The target is an HTH iclR-type domain-containing protein from Varibaculum, possibly just one domain of it.

Target sequence: MIAVAEKRFKPGGFRRAVWEVEGAPTARFVALVLSVLADNAGFVEQPVFRVAEITGYNVRTVQRVLSRLVGAGVVQQFGLRFGAVRLIDRQSEVA

Starting nanobody, numbered sequentially along the chain: DVQLQASGGGSVQAGGSLRLSCVASQNISLLYTMGWYRQVPGSQRERVALIGSNGIAYAGSVEGRFTISRDNAKNSIYLQMNNLKPEDSAVYYCRAIGYGDYWGQGTQVTVSS

Predicted starting complex, target first:
Amino acid sequence: MIAVAEKRFKPGGFRRAVWEVEGAPTARFVALVLSVLADNAGFVEQPVFRVAEITGYNVRTVQRVLSRLVGAGVVQQFGLRFGAVRLIDRQSEVA
Amino acid sequence: DVQLQASGGGSVQAGGSLRLSCVASQNISLLYTMGWYRQVPGSQRERVALIGSNGIAYAGSVEGRFTISRDNAKNSIYLQMNNLKPEDSAVYYCRAIGYGDYWGQGTQVTVSS
Repeated sequence: MIAVAEKRFKPGGFRRAVWEVEGAPTARFVALVLSVLADNAGFVEQPVFRVAEITGYNVRTVQRVLSRLVGAGVVQQFGLRFGAVRLIDRQSEVA
Repeated sequence: DVQLQASGGGSVQAGGSLRLSCVASQNISLLYTMGWYRQVPGSQRERVALIGSNGIAYAGSVEGRFTISRDNAKNSIYLQMNNLKPEDSAVYYCRAIGYGDYWGQGTQVTVSS
């Protein structure tokens, strides 16, 4: 069980991390939408339905892409499929 | 539909403790992200703590003082609130996020100095 304290989210750090690990346009678009939806701590509380609504992708497609982003280590999922997510903004200050 | 019932609120002096409970009407599976939120009049609800199958998150203002836990056998989550401060005074709501999005009715917490 991973416990985190909320910190100020850095959207640019998240976007750079995604682009380093994901080349697929669909995954990049979903990640971009997530970065717009995220609150100041980097959370998106209903990511599947909100991303589906904005992108026009069906729920299953959004779930697959989110699962890929979780597996790539750029998104942390708090539930198995539909739960809240936190966007990983990577430490940009380390060389 | 999932119905959530929050309880355990009350009045305490600063430095005191309270334990909130939230019971669900159905089995809340590991597919749901559960959480506690709070609201003072005139403000938006703010996230206090989340618990899911693979993570826990706390607001910075409550880290180290509040602990969220889950008891799946009782379909319940809890919020242990220690070292309470007047700024913790709010209505506290539990929430289940999954295929649906469900909120409990609030329970009032009042911390006097």

None of these binders has been made or tested, and all structures and binding effects are predictions.

Problem: What does L31F/A57M do to the starting nanobody?

Solution: Predicted affinity decreases sharply, so the starting design remains the current lead. In CDR1, F31 rests on target L80, whereas leucine lay against target R81. In CDR2, M57 keeps alanine's contacts with target F43 and F78 and also reaches V4, A5 and E6. The added contacts do not explain the loss, though methionine may crowd a site suited to alanine.

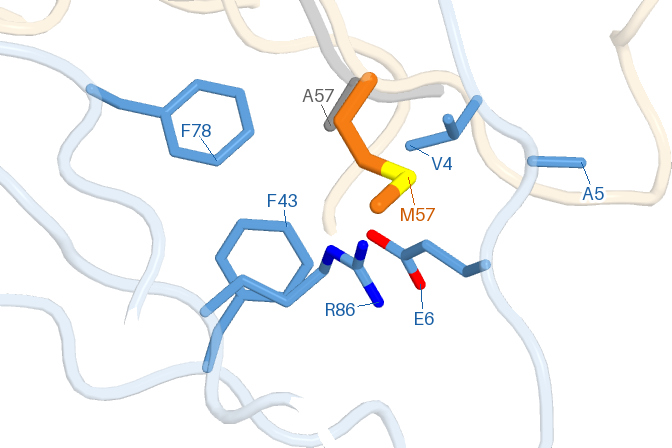
A57M near target V4, A5, E6, F43 and F78, with the old side chain gray, the new one orange and target residues blue. Each close-up shows one of several predicted models, with close polar atoms joined by dashes; the discussion ignores those that don't recur across predictions.

Problem: How does I97F/G98R in CDR3 fare?

Solution: It is far inferior by the score and has no reliable pose. In the lead, I97 lies against target E45, and G98 only grazes target F49 and F82. Two larger side chains may not fit here together.

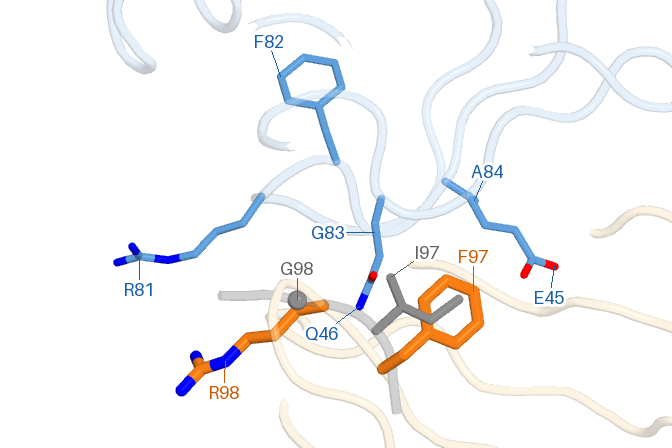
I97F/G98R with target E45, Q46, R81 and F82.

Problem: What follows from T33I/G55I?

Solution: Predicted affinity decreases greatly, and the model cannot place the binder with confidence. T33 in CDR1 hydrogen-bonds to the backbone of target A84, which isoleucine's side chain cannot do. G55 in CDR2 skims target M1, I2, Q76 and F78, where a branched residue might strain the loop.

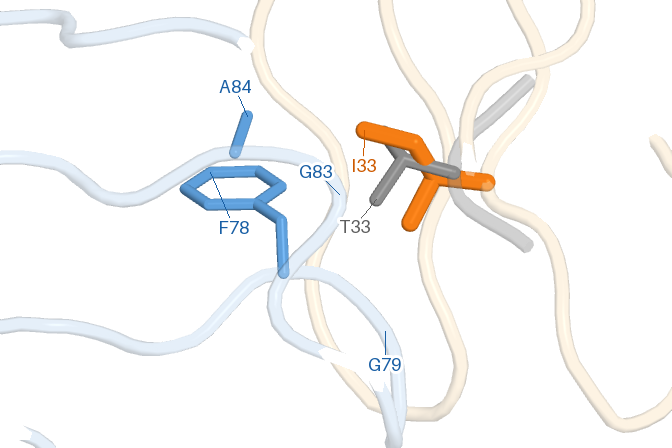
T33I beside target F78, G79, G83 and A84.

Problem: How does G52L/Y58T/G98E compare with the current lead?

Solution: This mutant is much inferior by the score, with an uncertain pose. Y58 in CDR2 pairs with target V4 and E6 through backbone hydrogen bonds, which threonine could in principle keep. Replacing two glycines, including G52 close to target M1 and F78, may cost room or flexibility.

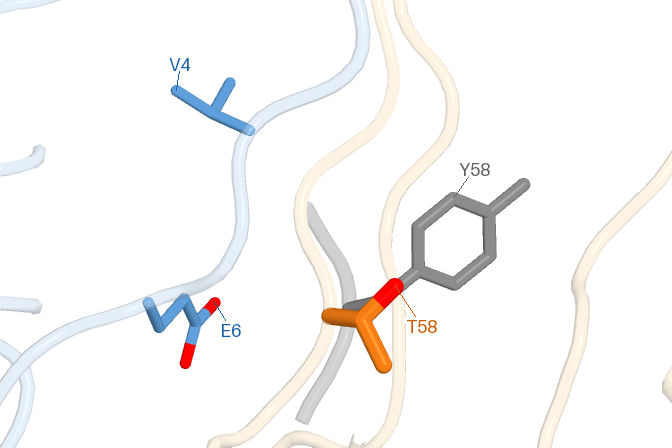
Y58T with target V4 and E6.

Problem: What is the effect of T33K/Y99V?

Solution: Predicted affinity decreases steeply, and no dependable pose emerges. Lysine puts a long, charged chain where threonine sat against target A84. Valine removes the CDR3 ring that contacted target F49 and F82. Either could be responsible.

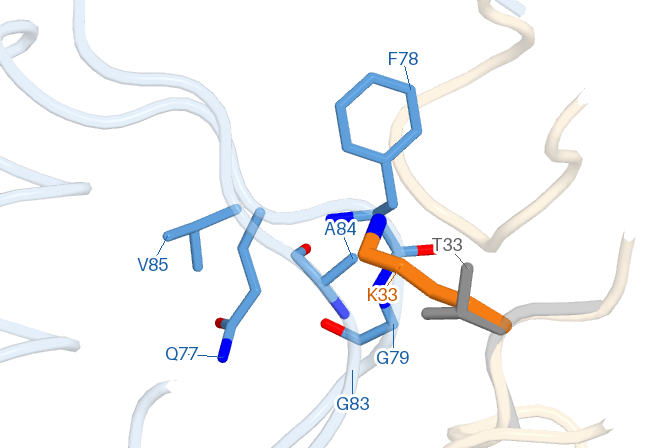
T33K, laid onto the earlier design's pose, near target F78, G83 and A84.

Problem: What happens with S53D/I97D/G98D?

Solution: By the score, it is far inferior. D53 keeps the backbone bond to target F78, D97 moves from target E45 to G83, and D98 forms a salt bridge with target R81. However, binder T33 loses its bond to target A84, R47 its bridge to target E6, and Y99 its contact with target F49. Added negative charge near target E45 may also be unfavorable.

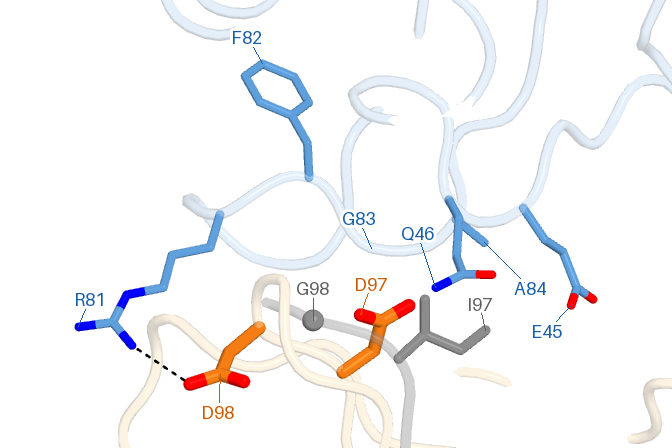
I97D/G98D with target E45, R81, F82 and G83.

Problem: Where does L31V/I56P stand?

Solution: Predicted affinity decreases by a wide margin, and the pose is unresolved. I56 in CDR2 lies on target M1 and A3 and makes backbone bonds to I2 and V4. Proline has no amide hydrogen, so it plausibly disrupts this pairing. Valine also shortens the side chain that reached target R81.

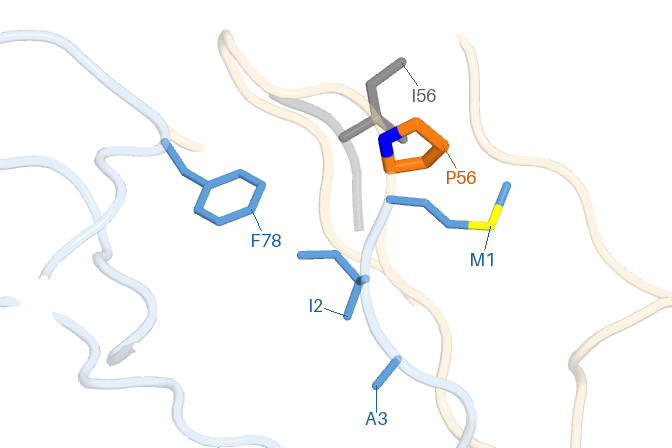
I56P beside target M1, I2 and A3.

Problem: How does S53V/Y58R/Y99D perform?

Solution: Predicted affinity is essentially unchanged, and the lead stays. V53 and R58 preserve their backbone bonds, suggesting some freedom in side chain, and V53 adds contact with target L80. D99 trades target F49 and F82 for a salt bridge with R81. Binder L31 gains backbone bonds to target L80 and R81, while I97 leaves target E45. Gains and losses may cancel.

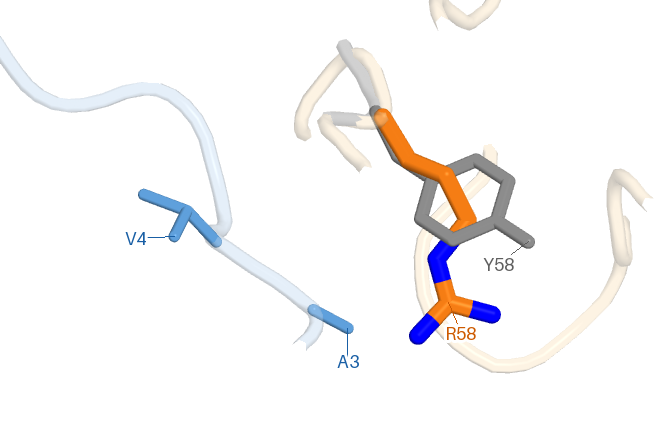
Y58R with target A3 and V4.

Problem: What does N54E/I56L do in CDR2?

Solution: Predicted affinity decreases. L56 keeps isoleucine's contacts with target M1 through V4. N54 rested on target F78, but E54 only brushes Q77, F78 and L80. The charged group is the likelier cause, since it poorly suits this largely nonpolar patch.

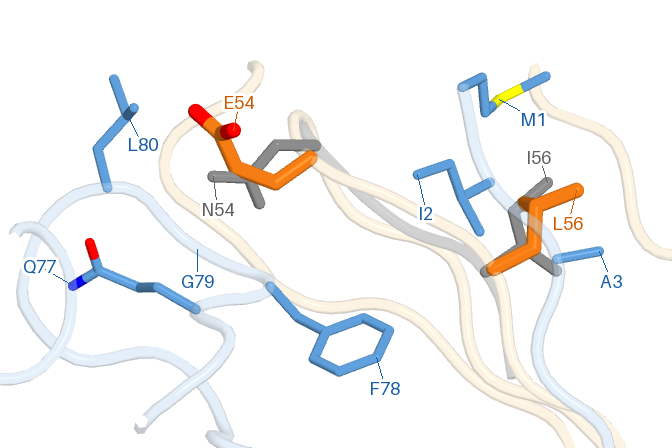
N54E/I56L with target M1, A3, Q77, F78 and L80.

Problem: What comes of T33N/G55L/R95H?

Solution: The mutant is far inferior by the score and lacks a trustworthy pose. R95 in CDR3 forms a salt bridge with target E45, which the shorter, mostly neutral histidine is unlikely to sustain. The mutations at 33 and 55, near target A84 and F78 respectively, may contribute too.

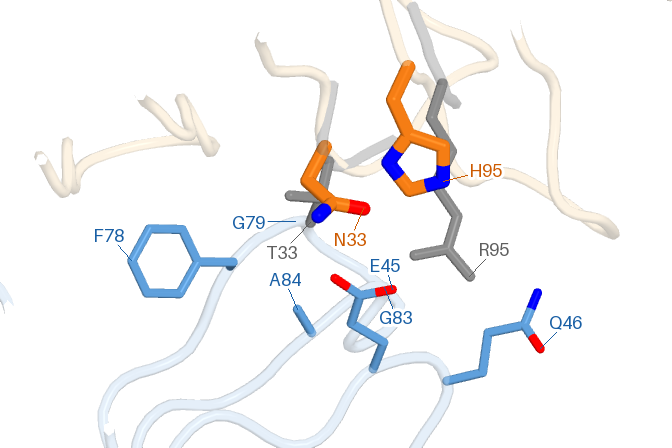
T33N/R95H with target E45, Q46, F78 and A84.

Problem: How does N54V/G55H/Y99T rank?

Solution: It is inferior by the score. V54 exchanges contact with target F78 for a backbone bond to I2, and H55 settles against target I2, Q76 and F78. Binder L31 and T33 gain hydrogen bonds, but S53 loses its bond to target F78. T99 gives up target F49 and F82 and hardly reaches R81. Unlike D99, it offers no compensating salt bridge, which may matter.

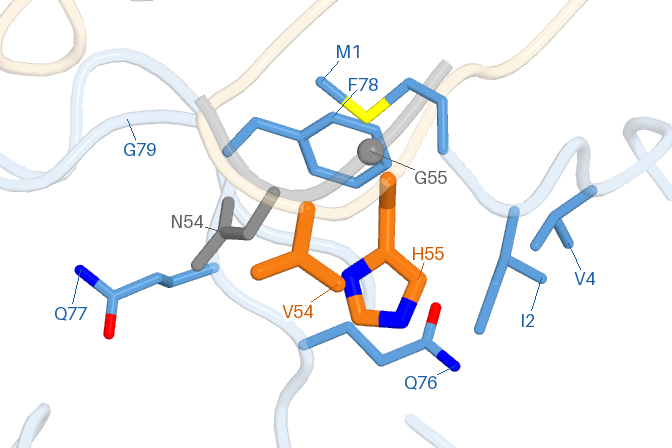
N54V/G55H with target I2, Q76, Q77 and F78.

Problem: What results from A57F/G98L/Y99W?

Solution: Predicted affinity decreases heavily, with no credible pose. All three side chains grow. A57 nestles against target F43 and F78, and both mutants that enlarge it fare badly. That hints at limited space, though neither isolates the position.

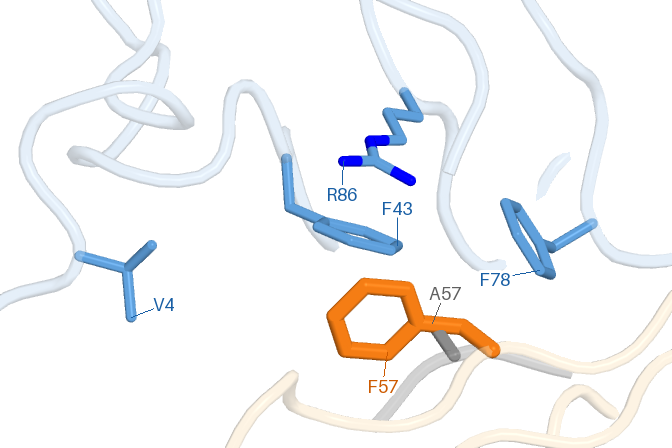
A57F near target V4, F43 and F78.

Problem: How does CDR2 respond to S53R/G55P/Y58H?

Solution: Predicted affinity decreases, and the pose shifts. P55 rests on target F78, but R53 loses the backbone bond to that residue, and H58 no longer holds target V4 and E6. Binder I56 lets go of target M1 and I2, and R47 of target E6. New CDR1 hydrogen bonds apparently cannot offset this loosened grip on the target's N-terminus.

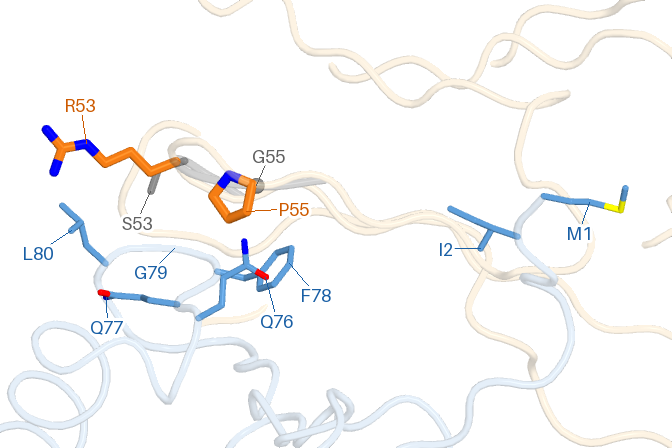
S53R/G55P with target I2, F78, G79 and L80.

Problem: What is the effect of L30N/G98L/D101S?

Solution: Predicted affinity increases, and this mutant becomes the current lead. L30 in CDR1 scarcely met target L80, whereas N30 lies against it and makes a backbone bond. L98 rests on target R81, probably using its aliphatic stem. S101 touches target Q46 less than aspartate did, while binder R95 gains a hydrogen bond to that glutamine. Binder I97 loses target E45, and Y99 loses target F82. No single mutation can be credited, but the earlier setback with G98L evidently depended on its companions.

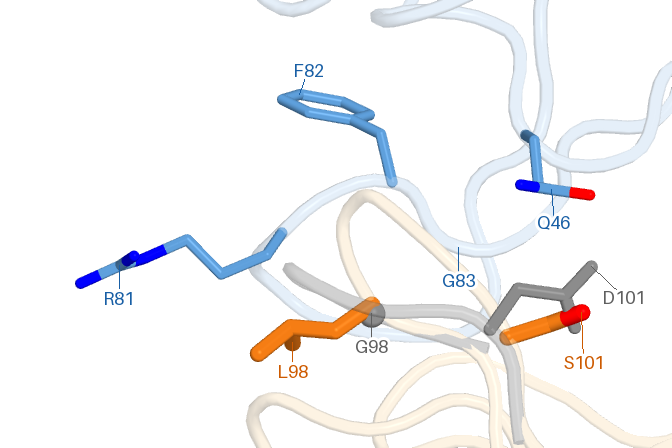
G98L/D101S with target Q46, R81, F82 and G83.

Problem: What does T33V/I56L do to the current lead?

Solution: The two are about level by the score, so neither mutation is adopted. In this lead, T33 contacts target F78 and G83 and hydrogen-bonds to the backbone of G79. The similarly shaped valine keeps both contacts without the bond. L56 retains target M1 but loses A3 and the backbone bond to V4, with little apparent net cost.

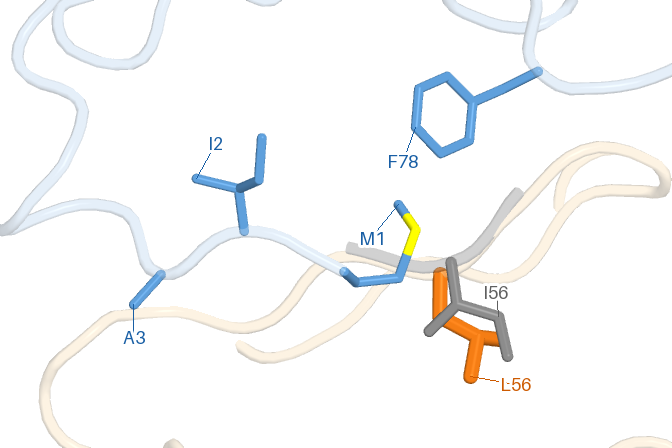
I56L beside target M1, I2 and A3.

Problem: How does T33V/N54Q compare with the current lead?

Solution: It is superior by the score, and both mutations are kept. V33 again lies on target F78 and G83. Q54 preserves asparagine's contacts with target Q77 and F78, including the backbone bond to F78, and extends to L80. Its extra reach without charge may help, though it is never tried alone.

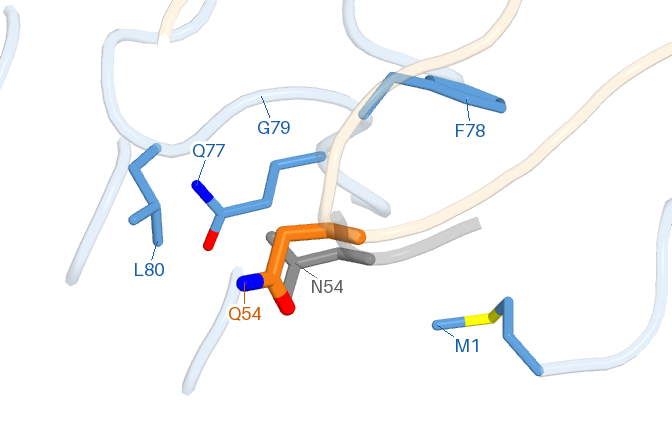
N54Q with target Q77, F78, G79 and L80.

The best design overall carries L30N/T33V/N54Q/G98L/D101S. It is far superior to the start by the score, and its interface is predicted with confidence.

Final sequence: DVQLQASGGGSVQAGGSLRLSCVASQNISNLYVMGWYRQVPGSQRERVALIGSQGIAYAGSVEGRFTISRDNAKNSIYLQMNNLKPEDSAVYYCRAILYGSYWGQGTQVTVSS

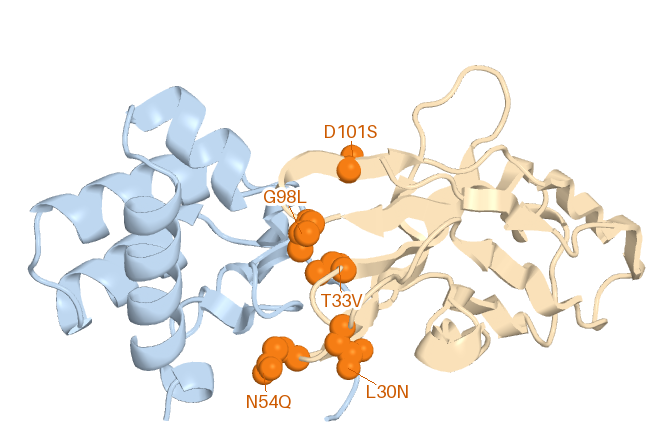
The whole final complex, with the target pale blue, the binder pale orange and side chains that differ from the start as orange spheres.

Against this target, the predictions favor a CDR2 that pairs backbone to backbone: binder 56 and 58 with target V4 and E6, and binder 53 and 54 with target F78. They favor a small residue at 57, beside target F43 and F78, and a neutral amide at 54. Compact V33 suits target F78 and G83, while L31 and L98 supply aliphatic surface for target R81, and Y99 offers a ring to target V48, F49 and V59.

The target's acidic residues are best met by arginines. Framework R47 bridges target E6, D39 and E45, and binder R95 and Y37 also engage E45.

Although mutations were only tried in combination, the predictions argue against proline at 56, bulk at 57, replacing G55 or R95, negative charge at 54 and clustered aspartates in CDR3. They also disfavor new contacts that come at the expense of the CDR2 backbone pairing.